The binder covers a patch of the target made of a greasy loop rich in leucine, isoleucine and tryptophan, a strand whose backbone is open to hydrogen bonding, and a loop bearing two arginines and a methionine. The target is a 4-vinyl reductase 4VR domain-containing protein from Gammaproteobacteria, possibly just one domain of it, and the binder is a nanobody.

Target sequence: MPKKASDIFNETNYVFGSKGDFKDAFPEIQEMSINVTELESLIWMKEQAAHYLTVDYPGGEYIDCTNPSCDGGGFSMGNILRGAVNGKEEEIEKSITCQGAETSGRRCMHAFKVNGSIKYRA

Starting nanobody: QVQLQESGGGLVQAGGSLRLTCALSERTDRIRDMGWFRQPPGKEREFVASLYWDYGDTHYTDSVKGRFTISRDNAENTLYLQMNSLKTEDTAVYYCAAILLSPTVPNEFDIYWGQGTQVTVSS

Predicted complex (target, then binder):
């Protein structure tokens, strides 16, 4: 089975690049409510998986794709959150391609829609 | 700046054929996916067909399988929909859509829509 982004890039004992927990990595975030929908194609729009992220259940730096043929598949949710914090974005709407490649050598055609909101501490 | 222009719609009798064309306003190597949607009178827009640009893989909604063929001309950045054995229920405004990779933000993409072309199938 091909390895996924989290298998390759997550560091042991780190949460979003921090040795602490999520709040240590993102002290600016008071609350968040983020939906991540994985689609085989944004045109075909065949849903493959869904994730719901909160400060209590934020997941990890990477969200993996479900394409069984994809090596290194997924995307960095951490990069989206860091960008949002830097810009003080209260609403997130992003469309992200899978970063991996199929074992055939083809680009992985899975994509992700990330939609949600962030409440920042004063 | 990128715009999609559909053409090829019109009035046709049931059993007939039409070929829709969707051209991008600019040449680019950033096309990831393209496809066709349609909006029948009084109904929501619905998926018709899609094509993975680099690899040629195609997908179709069940009601058009065997009758419609999606294809492309990579050099002209043009998408086609060959519609055969047309039925009155195929009457709709047909929209082209394209997914283009962002030229500046890694792994991000944008979706573009055409303005639509009317297809009317008379009995």
């Amino acid at each position: 089975m091909p390895k996924k982004a989290s298998d390759i890039f997550n560091e042991t004992n780190y949460v979003f690049g921090s040795k602490g927990d999520f709040k240590d990595a993102f002290p600016e975030i008071q609350e968040m409510s983020i939906n991540v929908t994985e689609l085989e194609s944004l045109i075909w729009m065949k849903e493959q998986a869904a994730h719901y992220l909160t400060v209590d259940y934020p997941g990890g730096e990477y969200i993996d794709c479900t394409n069984p043929s994809c090596d290194g598949g997924g995307f960095s949710m951490g990069n989206i959150l860091r960008g949002a914090v830097n810009g003080k974005e209260e609403e997130i709407e992003k469309s992200i391609t899978c970063q991996g490649a199929e074992t055939s050598g083809r680009r992985c055609m899975h994509a992700f829609k990330v939609n949600g909101s962030i409440k920042y501490r004063a | 700046q990128v715009q999609l222009q559909e053409s090829g719609g019109g009035l046709v009798q049931a059993g007939g054929s039409l070929r829709l064309t969707c051209a991008l306003s600019e040449r680019t190597d950033r096309i990831r996916d393209m496809g066709w949607f349609r909006q029948p009178p009084g109904k929501e827009r619905e998926f018709v067909a899609s094509l993975y640009w680099d690899y040629g893989d195609t997908h179709y909604t069940d009601s058009v399988k065997g009758r419609f063929t999606i294809s492309r001309d990579n050099a002209e950045n043009t998408l086609y929909l060959q519609m055969n054995s047309l039925k009155t229920e195929d009457t709709a405004v047909y929209y082209c859509a394209a997914i283009l990779l962002s030229p500046t933000v890694p792994n991000e993409f944008d979706i573009y829509w055409g303005q639509g072309t009317q297809v009317t199938v008379s009995s």

All structures and effects on binding here come from computed models of the complex, not from measurements. Residues are numbered sequentially along each chain, with no antibody scheme. Each mutant is made from the best design so far, called the parent, and compared with it. Changes are always in the binder.

## Mutant 1: A98P

Q: A98 in CDR3 only grazes target I43. Is binding preserved, improved, or reduced following A98P?

A: Preserved, by prediction. Proline makes no lasting contact, while binder D33 trades its hydrogen bond to target S41 for a salt bridge with R107. Position 98 seems to contribute little, and the parent stays.

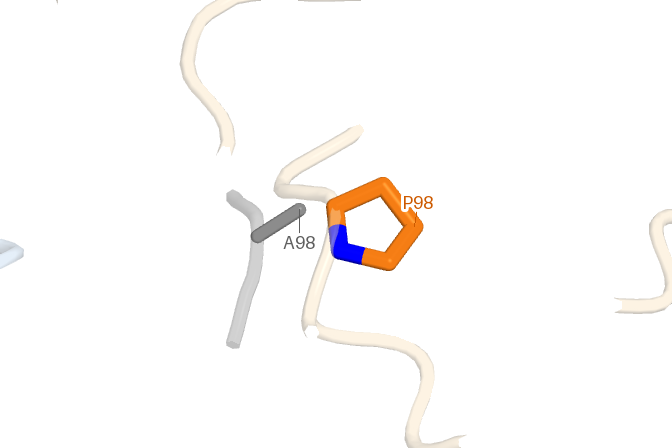
A98P, with the old side chain gray and the new one orange; target residues, blue in other close-ups, are too distant to appear. Each close-up shows one of several predicted models, with close polar atoms joined by dashes; only those that persist from model to model count as bonds in the text.

## Mutant 2: D54R, Y55W, A97I

Q: In CDR2, D54 forms a salt bridge with target R107, and Y55 lies against target R106, R107 and M109, hydrogen-bonding to the R107 backbone. A97 in CDR3 grazes target I43. At your best estimate, do D54R, Y55W and A97I strengthen, weaken or preserve binding?

A: They weaken it, by this estimate, and are dropped. I97 meets target I43, but R54 loses the salt bridge and W55 keeps only target R106. Placing a positive charge near two arginines may hurt, though no change is isolated.

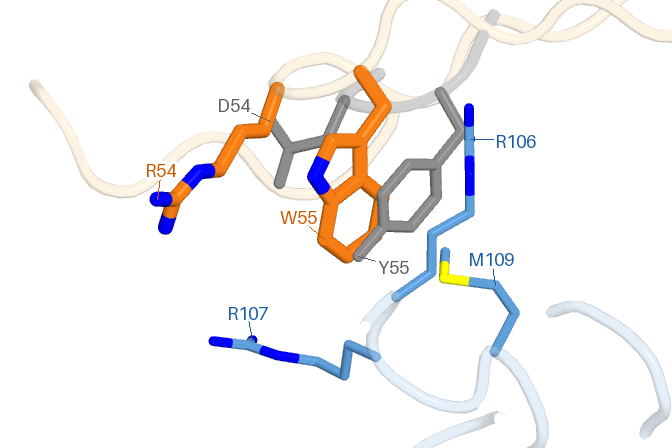
Y55W and D54R beside target R106, R107 and M109.

## Mutant 3: Y52F, V105S, I111Q

Q: Y52 in CDR2 rests on target S41 and M109, while V105 and I111 in CDR3 have no regular partner. What is the effect of Y52F, V105S and I111Q on binding?

A: Neutral, as modelled, so the parent stays. F52 keeps the same neighbours, S105 remains free, and Q111 brushes target L42 and K113. The hydroxyl of binder Y52 appears dispensable here.

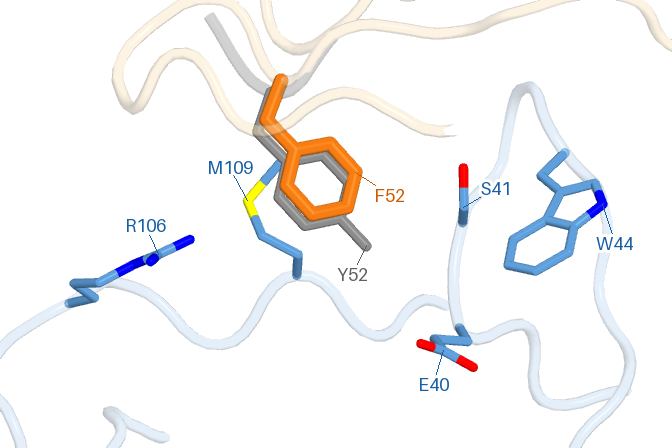
Y52F among target E40, S41, W44, R106 and M109.

## Mutant 4: D33S, Y55G, L101P

Q: D33 in CDR1 hydrogen-bonds to target S41 and touches I43 and M109. Binder Y55 leans on the arginine loop, and L101 in CDR3 skims target T97. What are D33S, Y55G and L101P likely to do to binding?

A: Likely diminish it greatly, the prediction says, and they are discarded. The model cannot place the binder reliably, so there are no new contacts to read. Trimming two interface side chains together is a plausible cause.

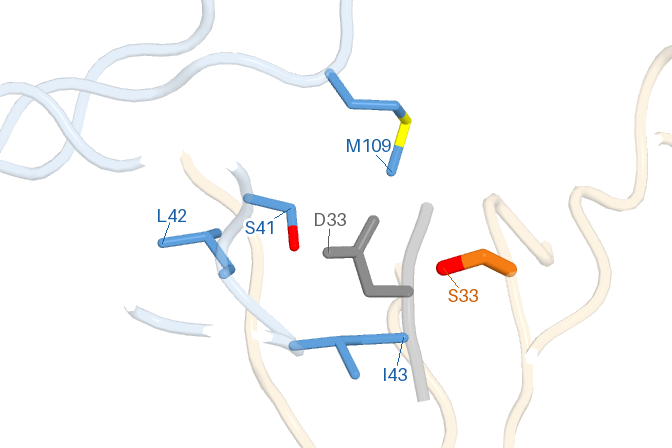
D33S with target S41, L42, I43 and M109.

## Mutant 5: H59Y

Q: H59 in CDR2 sits against target W44. How would you describe the impact of H59Y on binding?

A: Negligible, most likely, in the model. Tyrosine only brushes target W44, and binder D33 loses its hydrogen bond to target S41. The larger ring seems to offer nothing extra, and histidine stays.

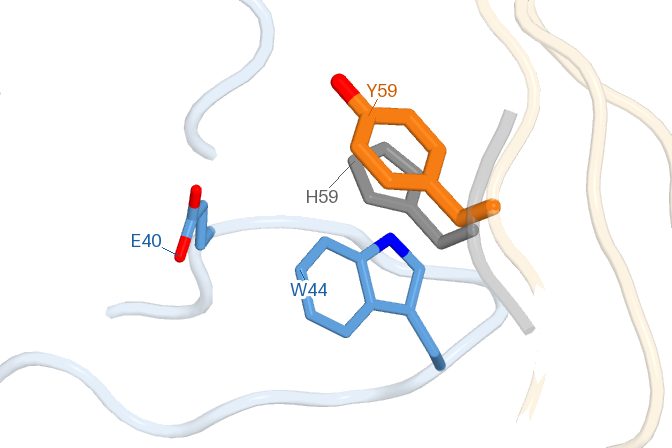
H59Y near target E40 and W44.

## Mutant 6: I99L

Q: I99 in CDR3 touches target L42 and I43. After I99L, does binding go down?

A: No, predicted binding stays level, and the parent is retained. Leucine keeps target L42 but lets go of I43. A similarly greasy side chain probably serves about as well against this loop.

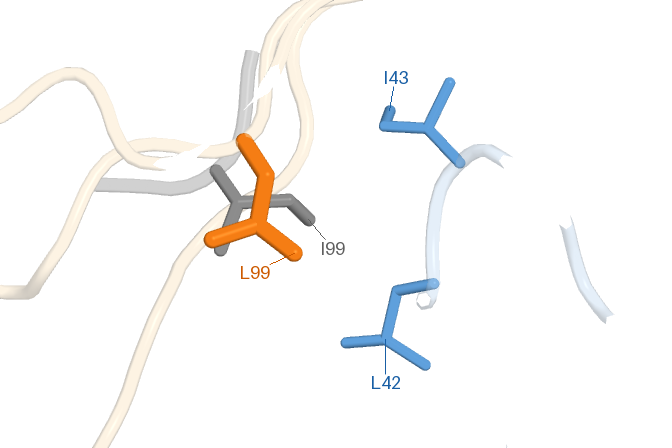
I99L facing target L42 and I43.

## Mutant 7: F109Y

Q: F109 in CDR3 pairs its backbone with that of target S95 and contacts target L42, S95, I96, T97 and A111. Is binding preserved, improved, or reduced following F109Y?

A: Improved, by prediction, and this becomes the parent. Tyrosine keeps all of those contacts except target L42, which binder D33 and framework F37 now engage. The new hydroxyl has no evident partner, so the gain may come from resettling around the greasy loop.

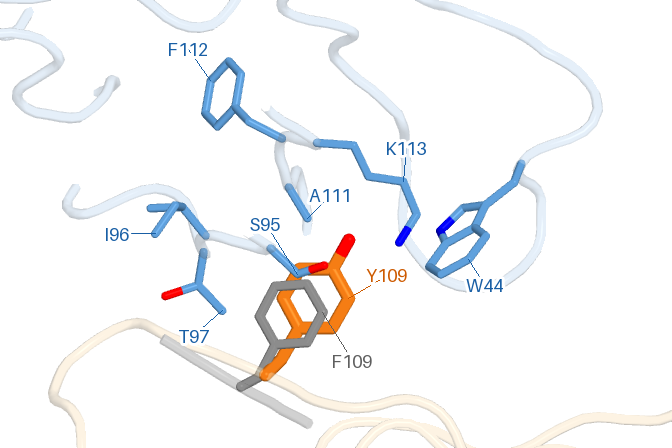
F109Y alongside target S95, I96, T97 and A111.

## Mutant 8: R32L

Q: R32 in CDR1 lies against target T97 and M109. Would you estimate that R32L strengthens, weakens or preserves binding?

A: It weakens binding, by this estimate, so arginine stays. The binder shifts, and leucine meets target L42 and R107. Binder D33 gains a salt bridge to target R107 but loses its hydrogen bonds to S41 and the L42 backbone, perhaps a poor trade in this parent.

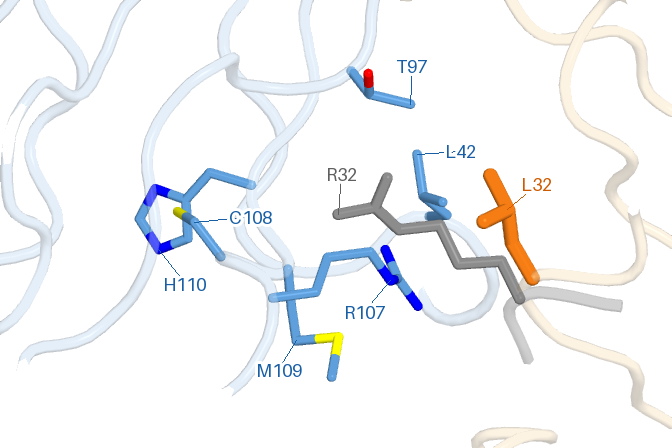
R32L amid target L42, T97, R107 and M109.

## Mutant 9: Y55P, A97R, Y109L

Q: Binder Y55 contacts target R106 and R107, binder A97 now touches target L42, and binder Y109 lines the strand. What is the effect of Y55P, A97R and Y109L?

A: Negative, as modelled, and none is kept. The binder moves and P55 loses touch with the target. R97 hydrogen-bonds to the backbone of target L42, and L109 retains the strand pairing. Losing the ring at 55 is a reasonable suspect, but the changes cannot be separated.

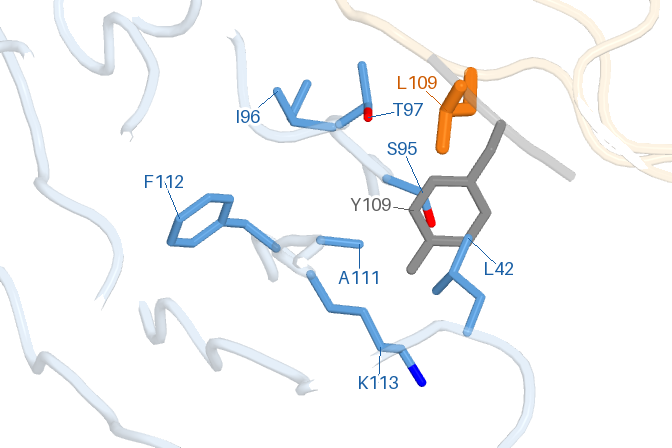
Y109L next to target L42, S95, I96, T97 and A111.

## Mutant 10: Y55G

Q: Binder Y55 rests on target R106 and R107 and hydrogen-bonds to the latter's backbone. What is Y55G alone likely to do to binding?

A: Likely diminish it sharply, the prediction says, so tyrosine stays. Glycine scarcely reaches target R106, and the binder repositions. An aromatic ring gives arginine side chains a broad face to lie against, and that support probably anchors CDR2.

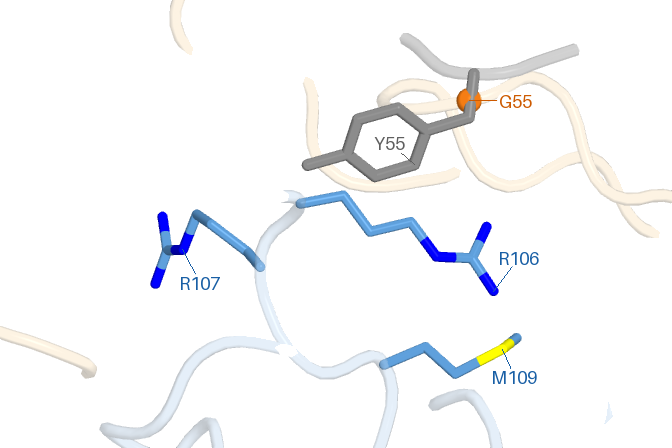
Y55G opposite target R106, R107 and M109.

## Mutant 11: I99V

Q: In this parent, binder I99 touches target S41 and L42. How would you describe the impact of I99V?

A: Most likely negligible for computed binding, and the parent is unchanged. Valine contacts target L42 and I43, suggesting that a shorter branched side chain still reaches the greasy loop.

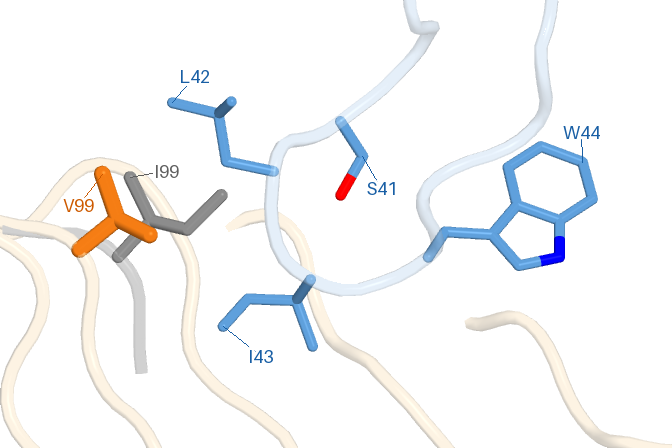
I99V with target S41, L42, I43 and W44.

## Mutant 12: Y109G

Q: Binder Y109 covers target S95, I96, T97 and A111 and shares a backbone hydrogen bond with S95. After Y109G, does binding go down?

A: No, predicted binding goes up instead, making this the parent. Glycine keeps only the backbone bond. The binder shifts, its D33 and F37 move from target L42 to I43, and its R32 hydrogen-bonds to the backbone of target H110. As with F109Y, the seating of the whole binder may matter more than the ring's own contacts.

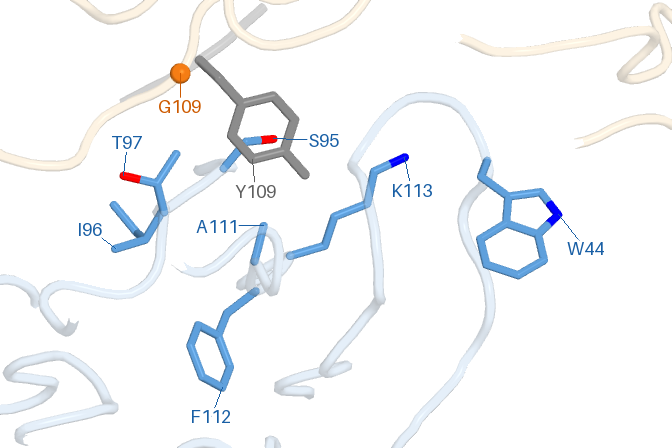
Y109G beside target S95, I96, T97 and A111.

## Mutant 13: I99V

Q: With G109 in place, binder I99 lies on target L42 and I43. Is binding preserved, improved, or reduced following I99V here?

A: Preserved, by prediction, and the parent stays. Valine holds both neighbours, although binder Y55 slips off target M109. Isoleucine's extra carbon again seems unnecessary.

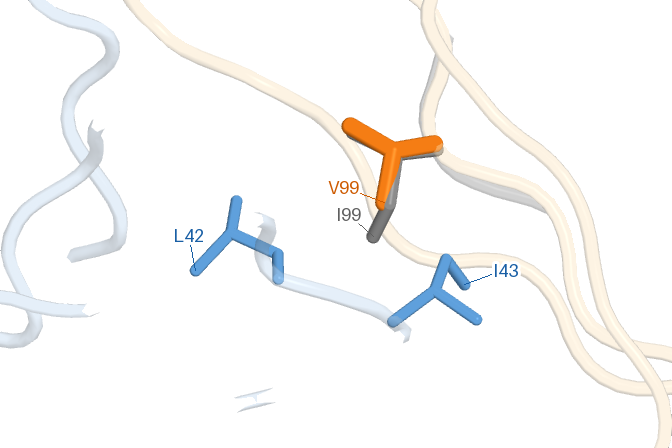
I99V against target L42 and I43.

## Mutant 14: I111Q

Q: I111 in CDR3 makes no consistent contact with the target. At your best estimate, does I111Q strengthen, weaken or preserve binding?

A: It preserves binding, by this estimate, and is not adopted. Glutamine just grazes target L42, and binder Y55 loses target M109. Position 111 probably lies too near the rim to matter much alone.

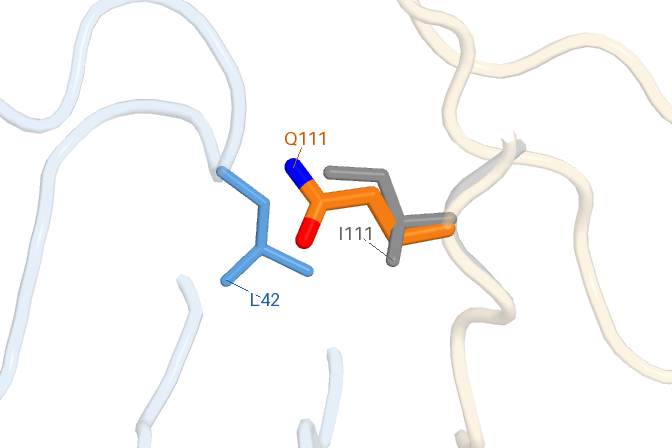
I111Q near target L42.

## Mutant 15: R32L, I99V, I111Q

Q: Binder R32 now touches target T97 and M109, hydrogen-bonds to the backbone of C108, M109 and H110, and sits near the like-charged R107. Binder I99 contacts target L42 and I43, while binder I111 is free. What is the effect of R32L, I99V and I111Q together?

A: Positive, as modelled, and all three pass into the new parent. L32 rests on target R107, V99 keeps both neighbours, and Q111 skims target L42, I43 and K113. Binder D33 gains a hydrogen bond to the target's I43 backbone, and binder L101 reaches target R107, though binder D54 loses its salt bridge.

Replacing charge repulsion with nonpolar contact may help. Yet R32L alone is unfavorable in the Y109 parent, and the other changes are neutral singly, so the gain seems to depend on the combination or on the seating that comes with G109.

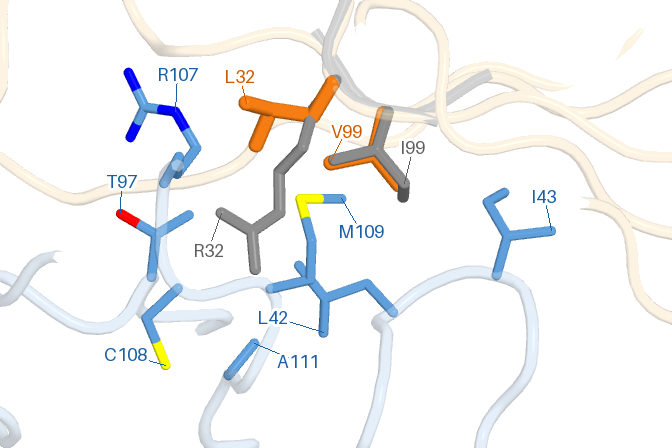
R32L and I99V among target L42, I43, T97, R107 and M109.

## Mutant 16: L101P, P103R, P106G

Q: In CDR3, L101 leans on target R107, while P103 and P106 have no regular target partner. What are L101P, P103R and P106G likely to do to binding?

A: Likely diminish it severely, the prediction says, and they are dropped. None of the new residues holds the target, and binder Y52 loses its hydrogen bond to target E40. Proline restricts a backbone and glycine loosens it, so these changes may reshape CDR3 besides removing the leucine contact.

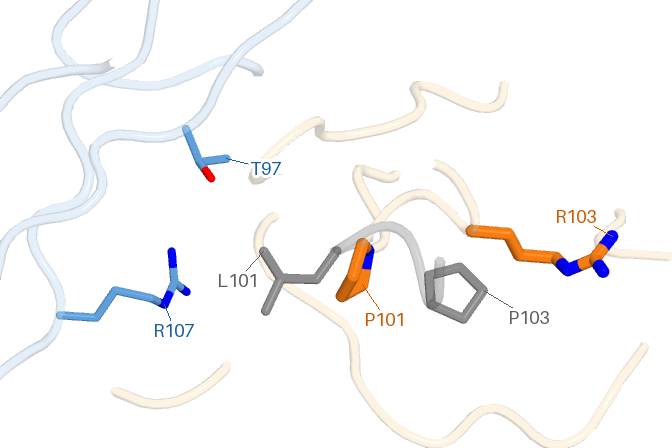
L101P and P103R with target T97 and R107.

## Mutant 17: Y55F

Q: Binder Y55 still lies against target R106 and R107, with a hydrogen bond to the R107 backbone. How would you describe the impact of Y55F?

A: Negligible, most likely, in the model, so the parent stands. Phenylalanine gives up the hydrogen bond but contacts target R106, R107 and M109. Set beside Y55G, this suggests that the ring matters much more than the hydroxyl.

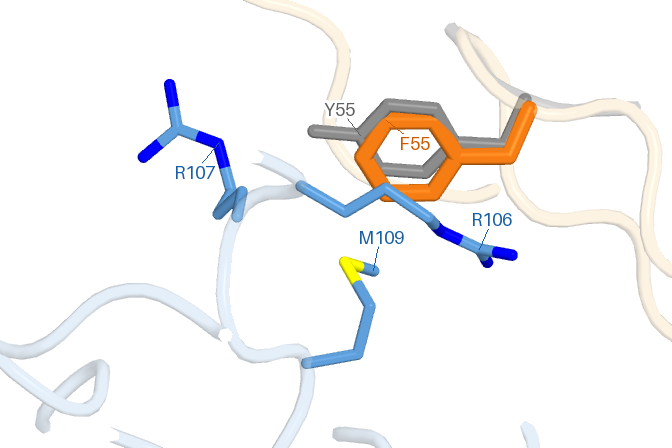
Y55F facing target R106, R107 and M109.

## Mutant 18: D33S, Y52F, G109F

Q: Binder D33 hydrogen-bonds to target S41 and the I43 backbone, binder Y52 to target E40, and binder G109 to the target's S95 backbone. After D33S, Y52F and G109F, does binding go down?

A: Yes, predicted binding goes down, and the parent stays. S33 touches only target I43, F52 loses target E40, and F109 spreads over the strand again. The lost hydrogen bonds may outweigh the regained surface, though no single change can be blamed.

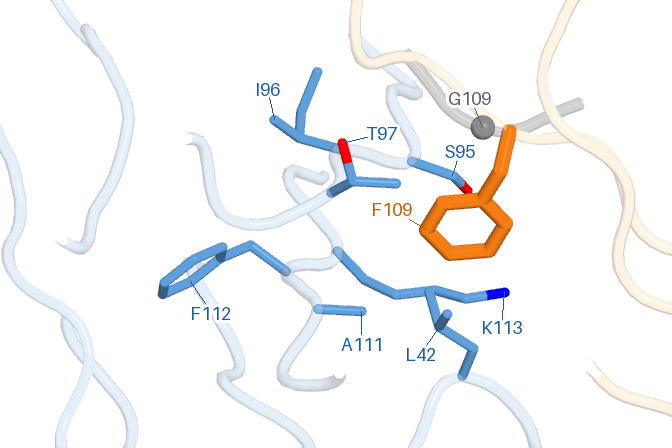
G109F alongside target L42, S95, I96, T97 and A111.

## What the predictions favor

The best design is mutant 15, which differs from the start by R32L, I99V, F109G (by way of tyrosine) and I111Q. It is predicted to bind far better than the starting nanobody, and its interface is modelled with confidence.

Final nanobody: QVQLQESGGGLVQAGGSLRLTCALSERTDRILDMGWFRQPPGKEREFVASLYWDYGDTHYTDSVKGRFTISRDNAENTLYLQMNSLKTEDTAVYYCAAVLLSPTVPNEGDQYWGQGTQVTVSS

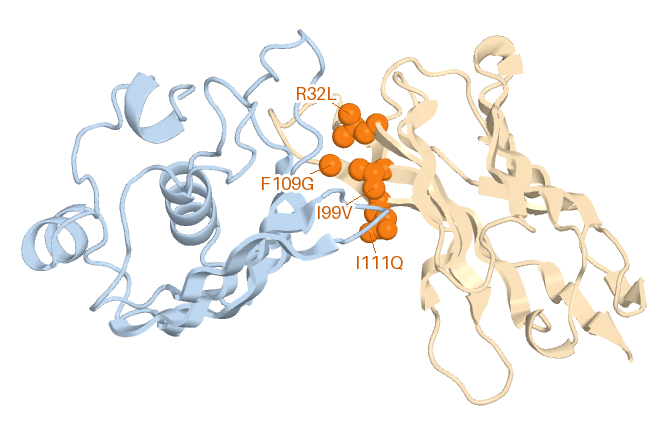
The whole final complex, with the target pale blue, the binder pale orange and the side chains that differ from the start as orange spheres.

Against the target's arginine loop, the predictions favor tyrosine or phenylalanine at binder position 55. Glycine there is very costly, and mutants that include proline or tryptophan also fare worse. Nearby, binder D57 forms a salt bridge with target R106, and leucines at 32 and 101 lie against target R107, although the value of L32 depends on its background.

At the greasy loop, the favored design surrounds target L42 to M45 with binder F37, F47, S50, H59 and an aliphatic residue at 99, where isoleucine, leucine and valine perform similarly. Binder D33 and Y52 add hydrogen bonds along the loop's edge. Aspartate at 33 is worth keeping, since both mutants with serine there decline, though each carries other changes.

Along the strand, the predictions favor backbone pairing, from binder N107 to target T97 and from binder 109 to target S95, with a salt bridge between binder E108 and target K94. Position 109 needs no side chain, and glycine fares best. They argue against stripping the ring from 55 and, less directly, against adding positive charge beside the target's arginines or rearranging the prolines between 101 and 106 in CDR3.